Interviewer: The target is a DUF4304 domain-containing protein from Burkholderia.

Target sequence: MKSNEFKQGIFASLMERGFLRRGNLMCFSGNGAQIAVGVENGFGQQWFVNVGFCLDRIGIGEITRIEQSHMYFRLDRLFAQHRELIVWAGALDDMEQSRKYEVFLSLLASEVGEELKQFSSEQAIADAYRAGRFREGLITKSARDLISSST

Starting binder: MEDTFQYLYDIDLEELTEKDKKFLKKALKIVLKEITGNKELKKAIKKMLKAMEKGDPEKLTPKQIFKLLRKIMYSDEGFSKFKKAAKEVAKEMS

Predicted starting complex, target first:
């Protein structure tokens, strides 16, 4: 599969869940936060799906680049139960990649995409943080201080 | 519980302090020493460490540092080694 096809299929699936395209990101704004989803080449033919959260109270305005996120994850580390599938879907030179990719797109257009949208709520992010959901990501000090102090 | 662990991955990319830069420099030195593969990642870490030693503000921007952190996260060994190194450096600096 070509990398542009990989990106476009993911963006189409997220659009089905109500995400809007902003440059090279698919974004959803909710109550106190924004979530952004993008793709990036890792090493060789391996591609990854990236997720970023922006908290409105820290205040960057509308996210347009993934480096503006306050919390950043590989999608497969955010959804550990689907890690093998998500990583395999991005291995563009693998013989089974197209099959894994179609299964992944189905999840992204349904349960994974729906759960991602909930991370556009500051309270939902804070609740998930307390549940230990975000241990395998990059979290700014400002974000951690905000969400750890929420009730 | 593990507030130190959460702080170790806590980098304010918009406002890097001298403490944050010192933390990153120490952690990246450990990762560079311990990582066994991925020549592209080793080269990227070496570049960042060189910029930190020279004090080059144009190469220490939030964008450049975040790009390196993403490269580390794309490597399972790199991310594992970085988490371990960050934990050790935070203990030394506390």
């Amino acid at each position: 599969m070509k990398s542009n096809e990989f990106k476009q299929g993911i963006f189409a699936s997220l659009m089905e869940r109500g995400f809007l395209r902003r440059g090279n990101l698919m974004c959803f704004s909710g109550n106190g936060a924004q979530i952004a989803v993008g793709v990036e080449n890792g090493f060789g033919q391996q591609w990854f799906v990236n997720v970023g959260f922006c908290l409105d109270r820290i205040g960057i305005g509308e996210i347009t680049r993934i480096e503006q996120s306050h919390m950043y994850f590989r999608l497969d580390r955010l959804f550990a139960q689907h890690r093998e599938l998500i990583v395999w879907a991005g291995a563009l030179d693998d013989m089974e990649q197209s099959r894994k990719y179609e299964v992944f797109l189905s999840l992204l257009a349904s349960e994974v995409g729906e759960e991602l949208k909930q991370f556009s709520s500051e309270q939902a992010i804070a609740d998930a943080y307390r549940a230990g959901r975000f241990r395998e990501g990059l979290i700014t000090k400002s974000a951690r201080d905000l969400i750890s102090s929420s009730t | 519980m593990e507030d130190t662990f959460q702080y170790l991955y806590d980098i304010d990319l918009e406002e890097l302090t001298e403490k944050d830069k010192k933390f990153l420099k120490k952690a990246l030195k450990i990762v560079l020493k311990e990582i066994t593969g991925n020549k592209e990642l080793k080269k990227a870490i070496k570049k960042m460490l060189k910029a930190m030693e020279k004090g080059d503000p144009e190469k220490l921007t939030p964008k450049q540092i975040f790009k390196l952190l993403r490269k580390i996260m794309y490597s399972d060994e790199g991310f594992s080694k970085f988490k371990k190194a960050a934990k050790e450096v935070a203990k030394e600096m506390s």

All structures and binding outcomes here are computed predictions, not measurements. What do the binder edits V31L, R70I and M73A do in the first round?

Designer: They are predicted to weaken binding, so the start remains the baseline. In helix 3, I70 gives up a salt bridge to target E40, and A73 no longer reaches target Y72 and L138. Position 31 makes no steady contact either way. No single edit can be blamed.

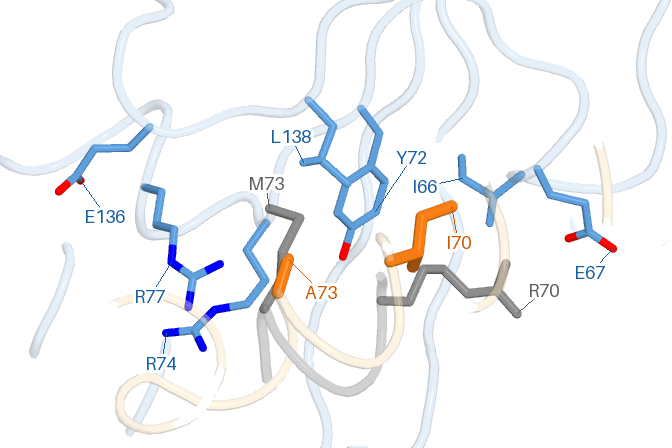
M73A and R70I near target Y72 and L138, with old side chains gray, new ones orange and target residues blue. Dashes in these pictures mark polar contacts in a single prediction; the text follows the consensus of the predictions, so the two can differ.

Interviewer: What about E2D, Q6G, E14D and R70I?

Designer: Predicted affinity is higher, and all four enter the baseline. In the binder's opening loop, D2 gains a salt bridge to target R135 and D14 a hydrogen bond to target S142, while G6 loses only glancing contacts. I70 rests against target E67 and Y72. The shorter acids may place their charges better.

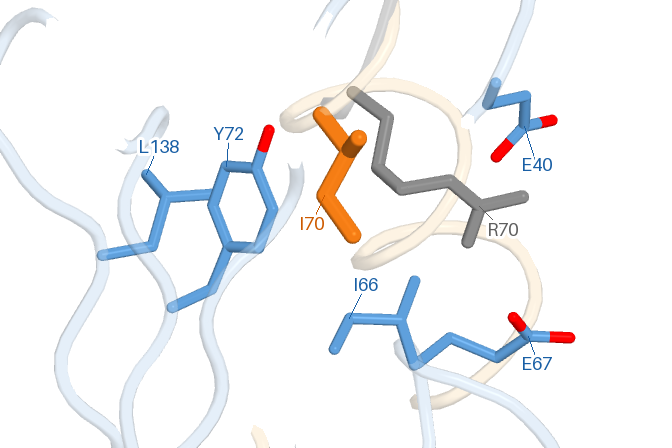
R70I near target E40, E67 and Y72.

Interviewer: And T4Q, D14L and E40R?

Designer: Predicted affinity is much lower. Q4 leaves target R135, L14 has no side-chain oxygen to bond with target S142, and helix 2, carrying R40, loosens its hold on target F43.

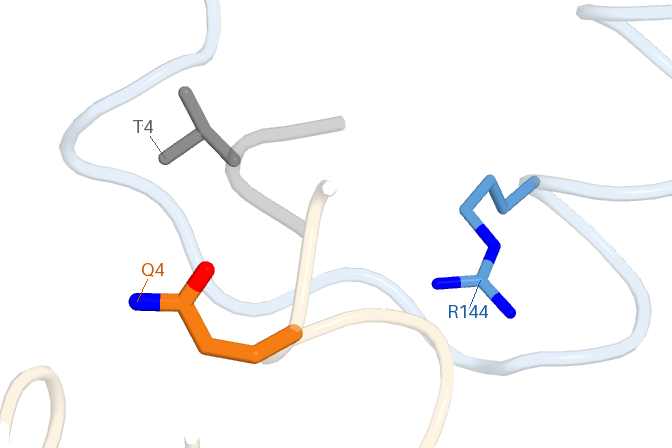
T4Q near target R144, with the old binder overlaid on the new pose.

Interviewer: How do K63H, L69I, M73E and D76Q fare?

Designer: They are predicted to weaken binding greatly, and no reliable bound structure emerges. Neutral Q76 cannot keep the aspartate's salt bridges to target R74, R77 and R83, a plausible but unproven cause.

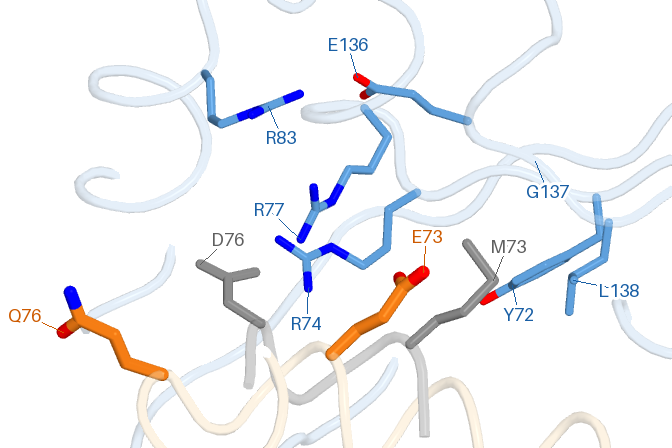
M73E and D76Q near target R74, R77 and R83.

Interviewer: What happens with F5S, K67Y, L69V and S75Q?

Designer: Predicted affinity falls sharply. In the baseline, binder K67 lies against target E67 and binder L69 against target L138, but the new placement is too uncertain for contacts to explain the fall.

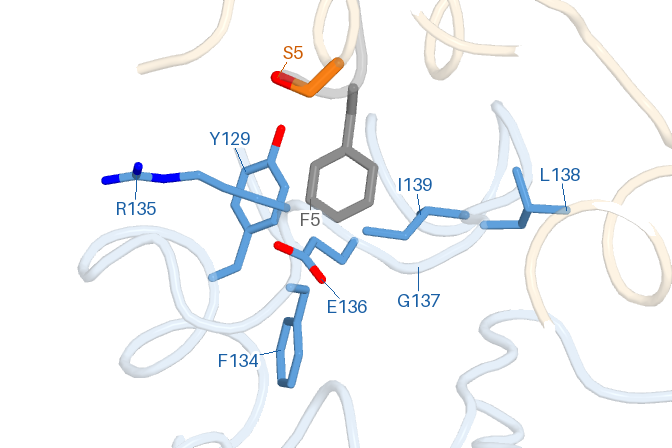
F5S near target Y129, G137 and L138.

Interviewer: And E40D, I70E and M73E?

Designer: Binding is predicted to be far weaker. Binder E73 gains a salt bridge to target R77, but binder E70 puts negative charge beside target E40, and binder D40 loses target F43. Repulsion and lost packing may outweigh the gain.

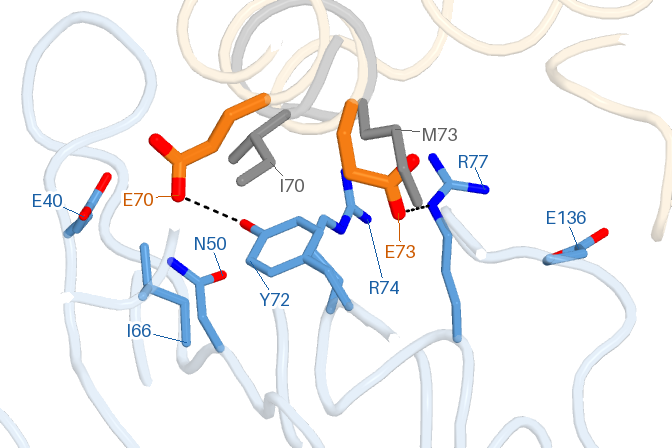
M73E and I70E near target E40, Y72 and R77.

Interviewer: What comes of T4V, D14N and N38R?

Designer: Predicted affinity is lower. V4 loses target R135, and neutral N14 only grazes target S142. Binder residues 38, 40, 41 and 71 all come away from target F43, probably leaving that hydrophobic ring more exposed.

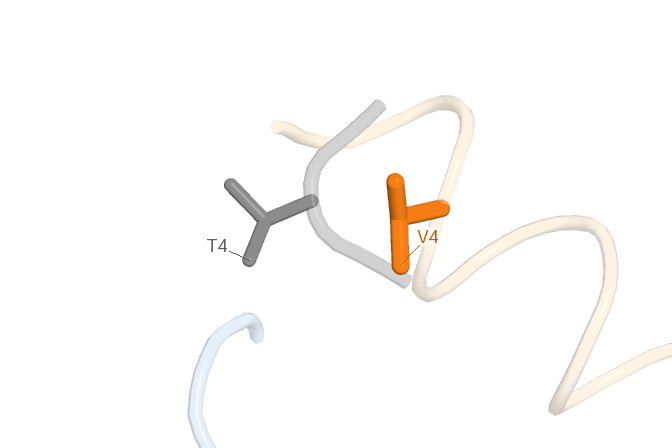
T4V, with the old binder overlaid on the new pose.

Interviewer: How about D2E, I11E, D12P and D14Y?

Designer: These loop edits are predicted to weaken binding substantially. Binder E11 takes over hydrogen bonding to target S142 from position 14, but E2 loses the salt bridge to target R135, and P12 loses contact with target K141.

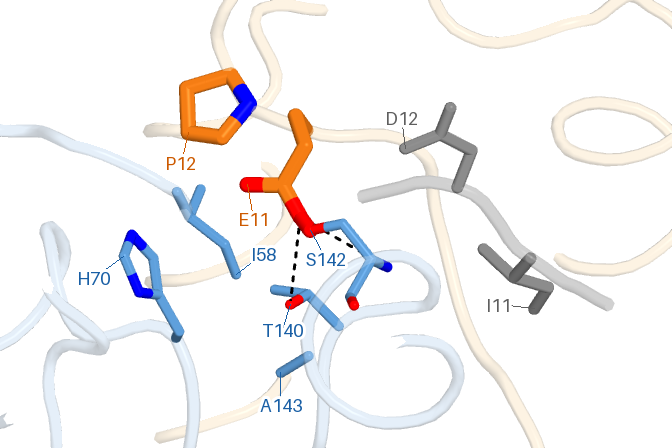
D12P and I11E near target T140 and S142, with the old binder overlaid on the new pose.

Interviewer: And M1S, K47E, I70M and Y74H?

Designer: Predicted affinity drops. The smaller H74 keeps a hydrogen bond to target N50 and adds one to target Y72, but loses the bond to target E40 and the contact with target F43. M70 still meets target Y72, while positions 1 and 47 stay off the interface.

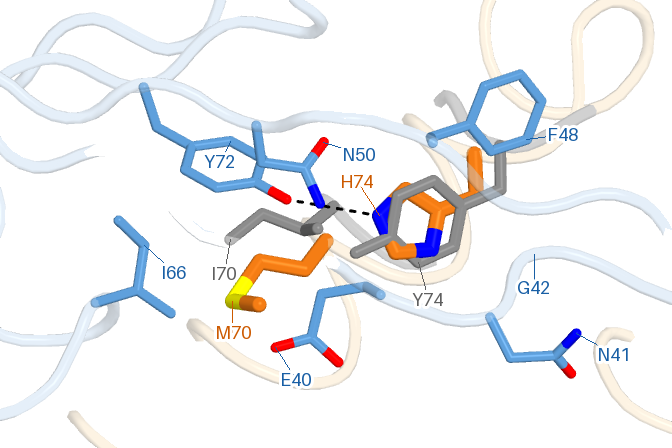
Y74H and I70M near target E40, N50 and Y72.

Interviewer: What do F5Y, D14R and L69M do?

Designer: They are predicted to weaken binding greatly. Y5 gains hydrogen bonds to the target backbone at R135 and G137, and M69 still meets target L138. However, R14 abandons target S142 and binder F66 slips off target L138, losses that may matter more.

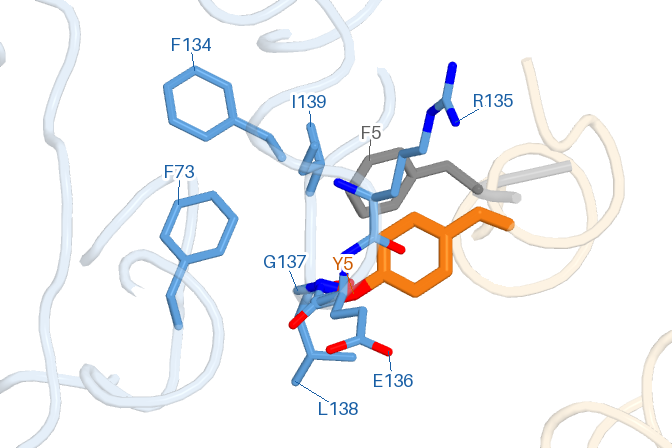
F5Y near target F134, R135 and G137.

Interviewer: What about T4D, F5N and G78A?

Designer: Predicted affinity is lower. D4 and N5 only brush target R135, so the added acid earns no salt bridge. A78 makes no steady contact, and binder Y74 loses packing against target N50 and R74.

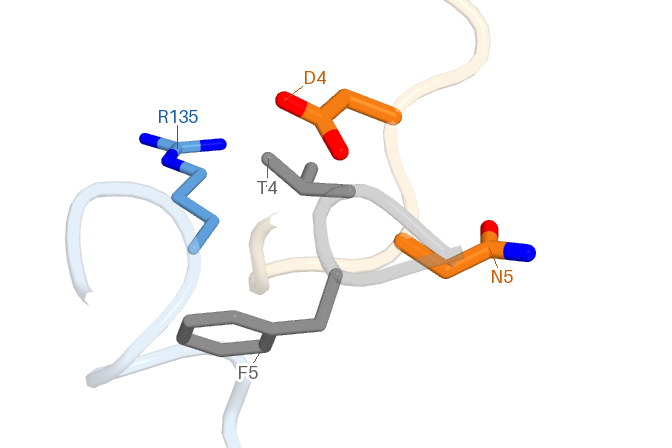
F5N and T4D near target R135, with the old binder overlaid on the new pose.

Interviewer: And Y9M, K63R and F79H?

Designer: Predicted affinity is about unchanged, so the baseline stays. R63 bonds to the backbone of target E67, and H79 bonds to target R77 but loses target E136. M9 only skims the surface. Gains and losses may cancel.

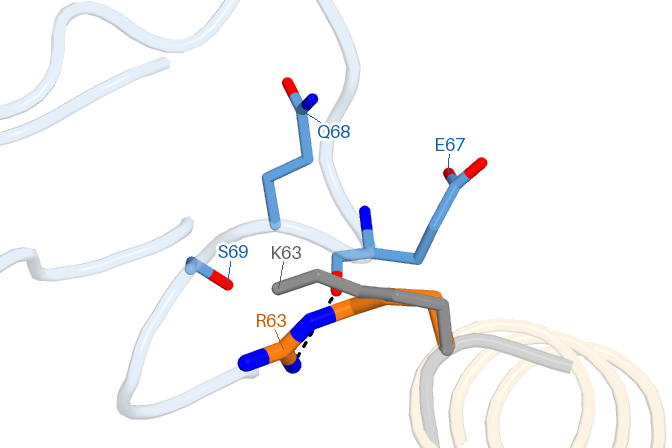
K63R near target E67 and Q68.

Interviewer: How do Y9D, I65V and M73A fare?

Designer: They are predicted to strengthen binding and join the baseline. D9 turns a glancing contact with target R144 into a salt bridge. A73 sheds methionine's packing but has backbone hydrogen bonds to target R74 and R77, and V65 makes no steady contact. The new charge pair is a plausible contributor, though no edit is isolated.

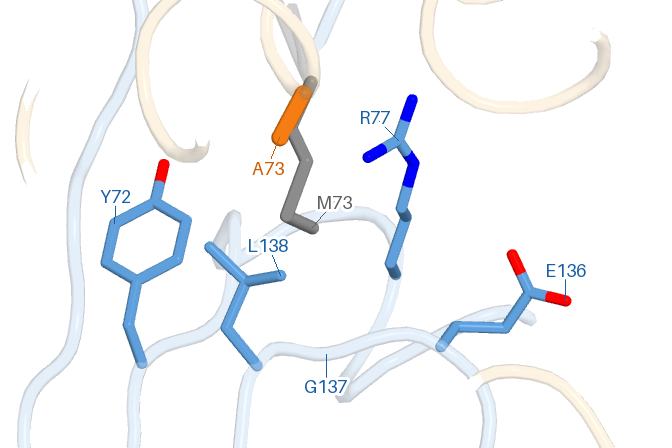
M73A near target Y72, R77 and L138.

Interviewer: What happens with T4G, D20S and S80E?

Designer: Predicted affinity is much higher, making this the baseline. G4 itself hardly meets target R135, but binder D2 gains a backbone hydrogen bond to that arginine, and binder D3 now bonds to target Y129. Glycine's flexibility may let the loop settle. Contacts suggest no benefit from S20, off the interface, or E80, near the like charge of target E136.

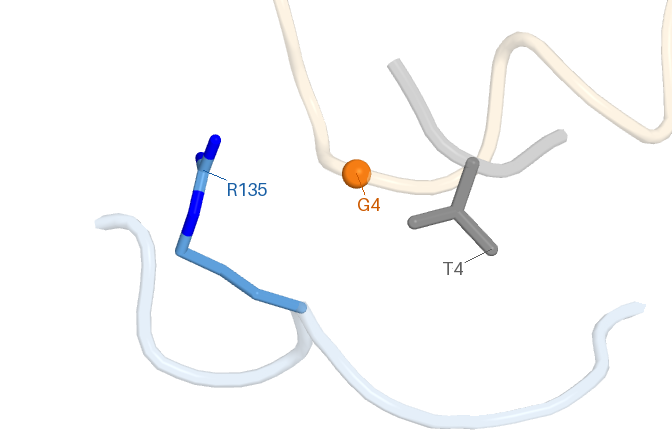
T4G near target R135, with the old binder overlaid on the new pose.

Interviewer: And E40K, F66R and Y74F?

Designer: Binding is predicted to weaken sharply. R66 trades aromatic packing against target E67, Y72, L138 and T140 for hydrogen bonds to the target backbone. Lacking a hydroxyl, F74 loses its bonds to target E40 and N50, and K40 leaves target F43.

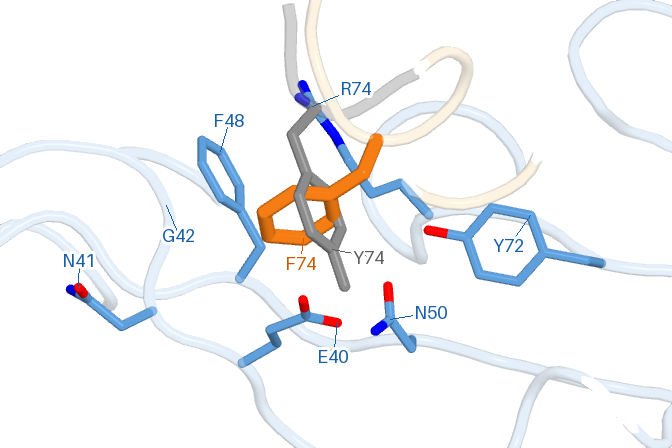
Y74F near target E40, F48 and N50.

Interviewer: What about E40K, Y74F and F79W?

Designer: Predicted affinity is roughly level, and the baseline stands. F74 again lacks those hydrogen bonds, while the larger W79 in helix 4 reaches target L138 and bonds to target E136. Since the previous round shares E40K and Y74F, F66R looks responsible for much of that loss, although W79 may be compensating here.

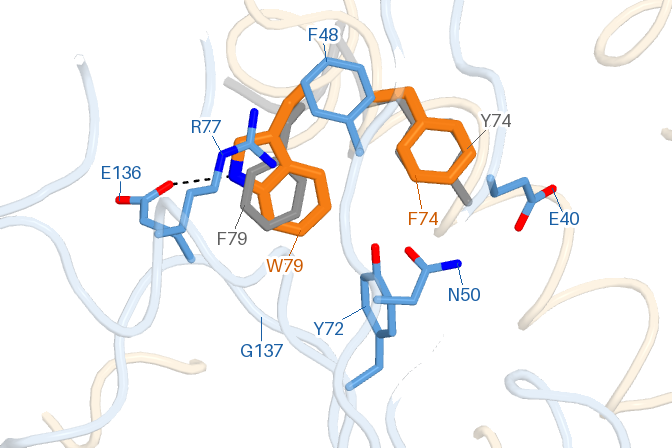
Y74F and F79W near target N50, R77 and E136.

Interviewer: Which design comes out best overall?

Designer: The one from round fourteen, with predicted affinity far above the start. It carries E2D, T4G, Q6G, Y9D, E14D, D20S, I65V, R70I, M73A and S80E.

Final binder: MDDGFGYLDDIDLDELTEKSKKFLKKALKIVLKEITGNKELKKAIKKMLKAMEKGDPEKLTPKQVFKLLIKIAYSDEGFEKFKKAAKEVAKEMS

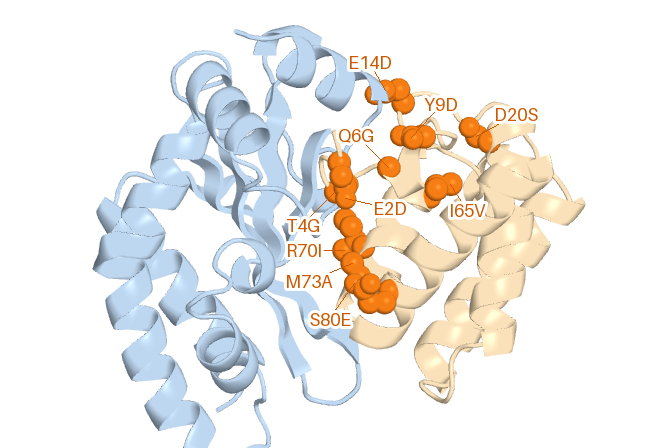
The final complex, with the target pale blue, the binder pale orange and side chains changed from the start as orange spheres.

Interviewer: What does this target want from a binder?

Designer: The predictions favor acids facing its arginines: binder D2 at target R135, binder D3 and D9 at target R144, and binder D76 at target R74, R77 and R83. They also favor binder D14 beside target S142, as every round replacing that aspartate lowers predicted affinity, though always alongside other edits.

Hydrophobic groups carry much of the rest. Binder F5, F66 and L69 gather around target L138, binder I70 meets target Y72, and binder L41 covers target F43. Binder Y74 lies against target F48 and N50, and binder F79 against target R77, with phenylalanine and tryptophan respectively tolerated in combination. Small residues fit at binder positions 4 and 73.

The predictions disfavor designs with arginine at binder position 66, glutamate at 70 or 73, or no acid at 76. Because the edits come in groups, each preference remains an inference.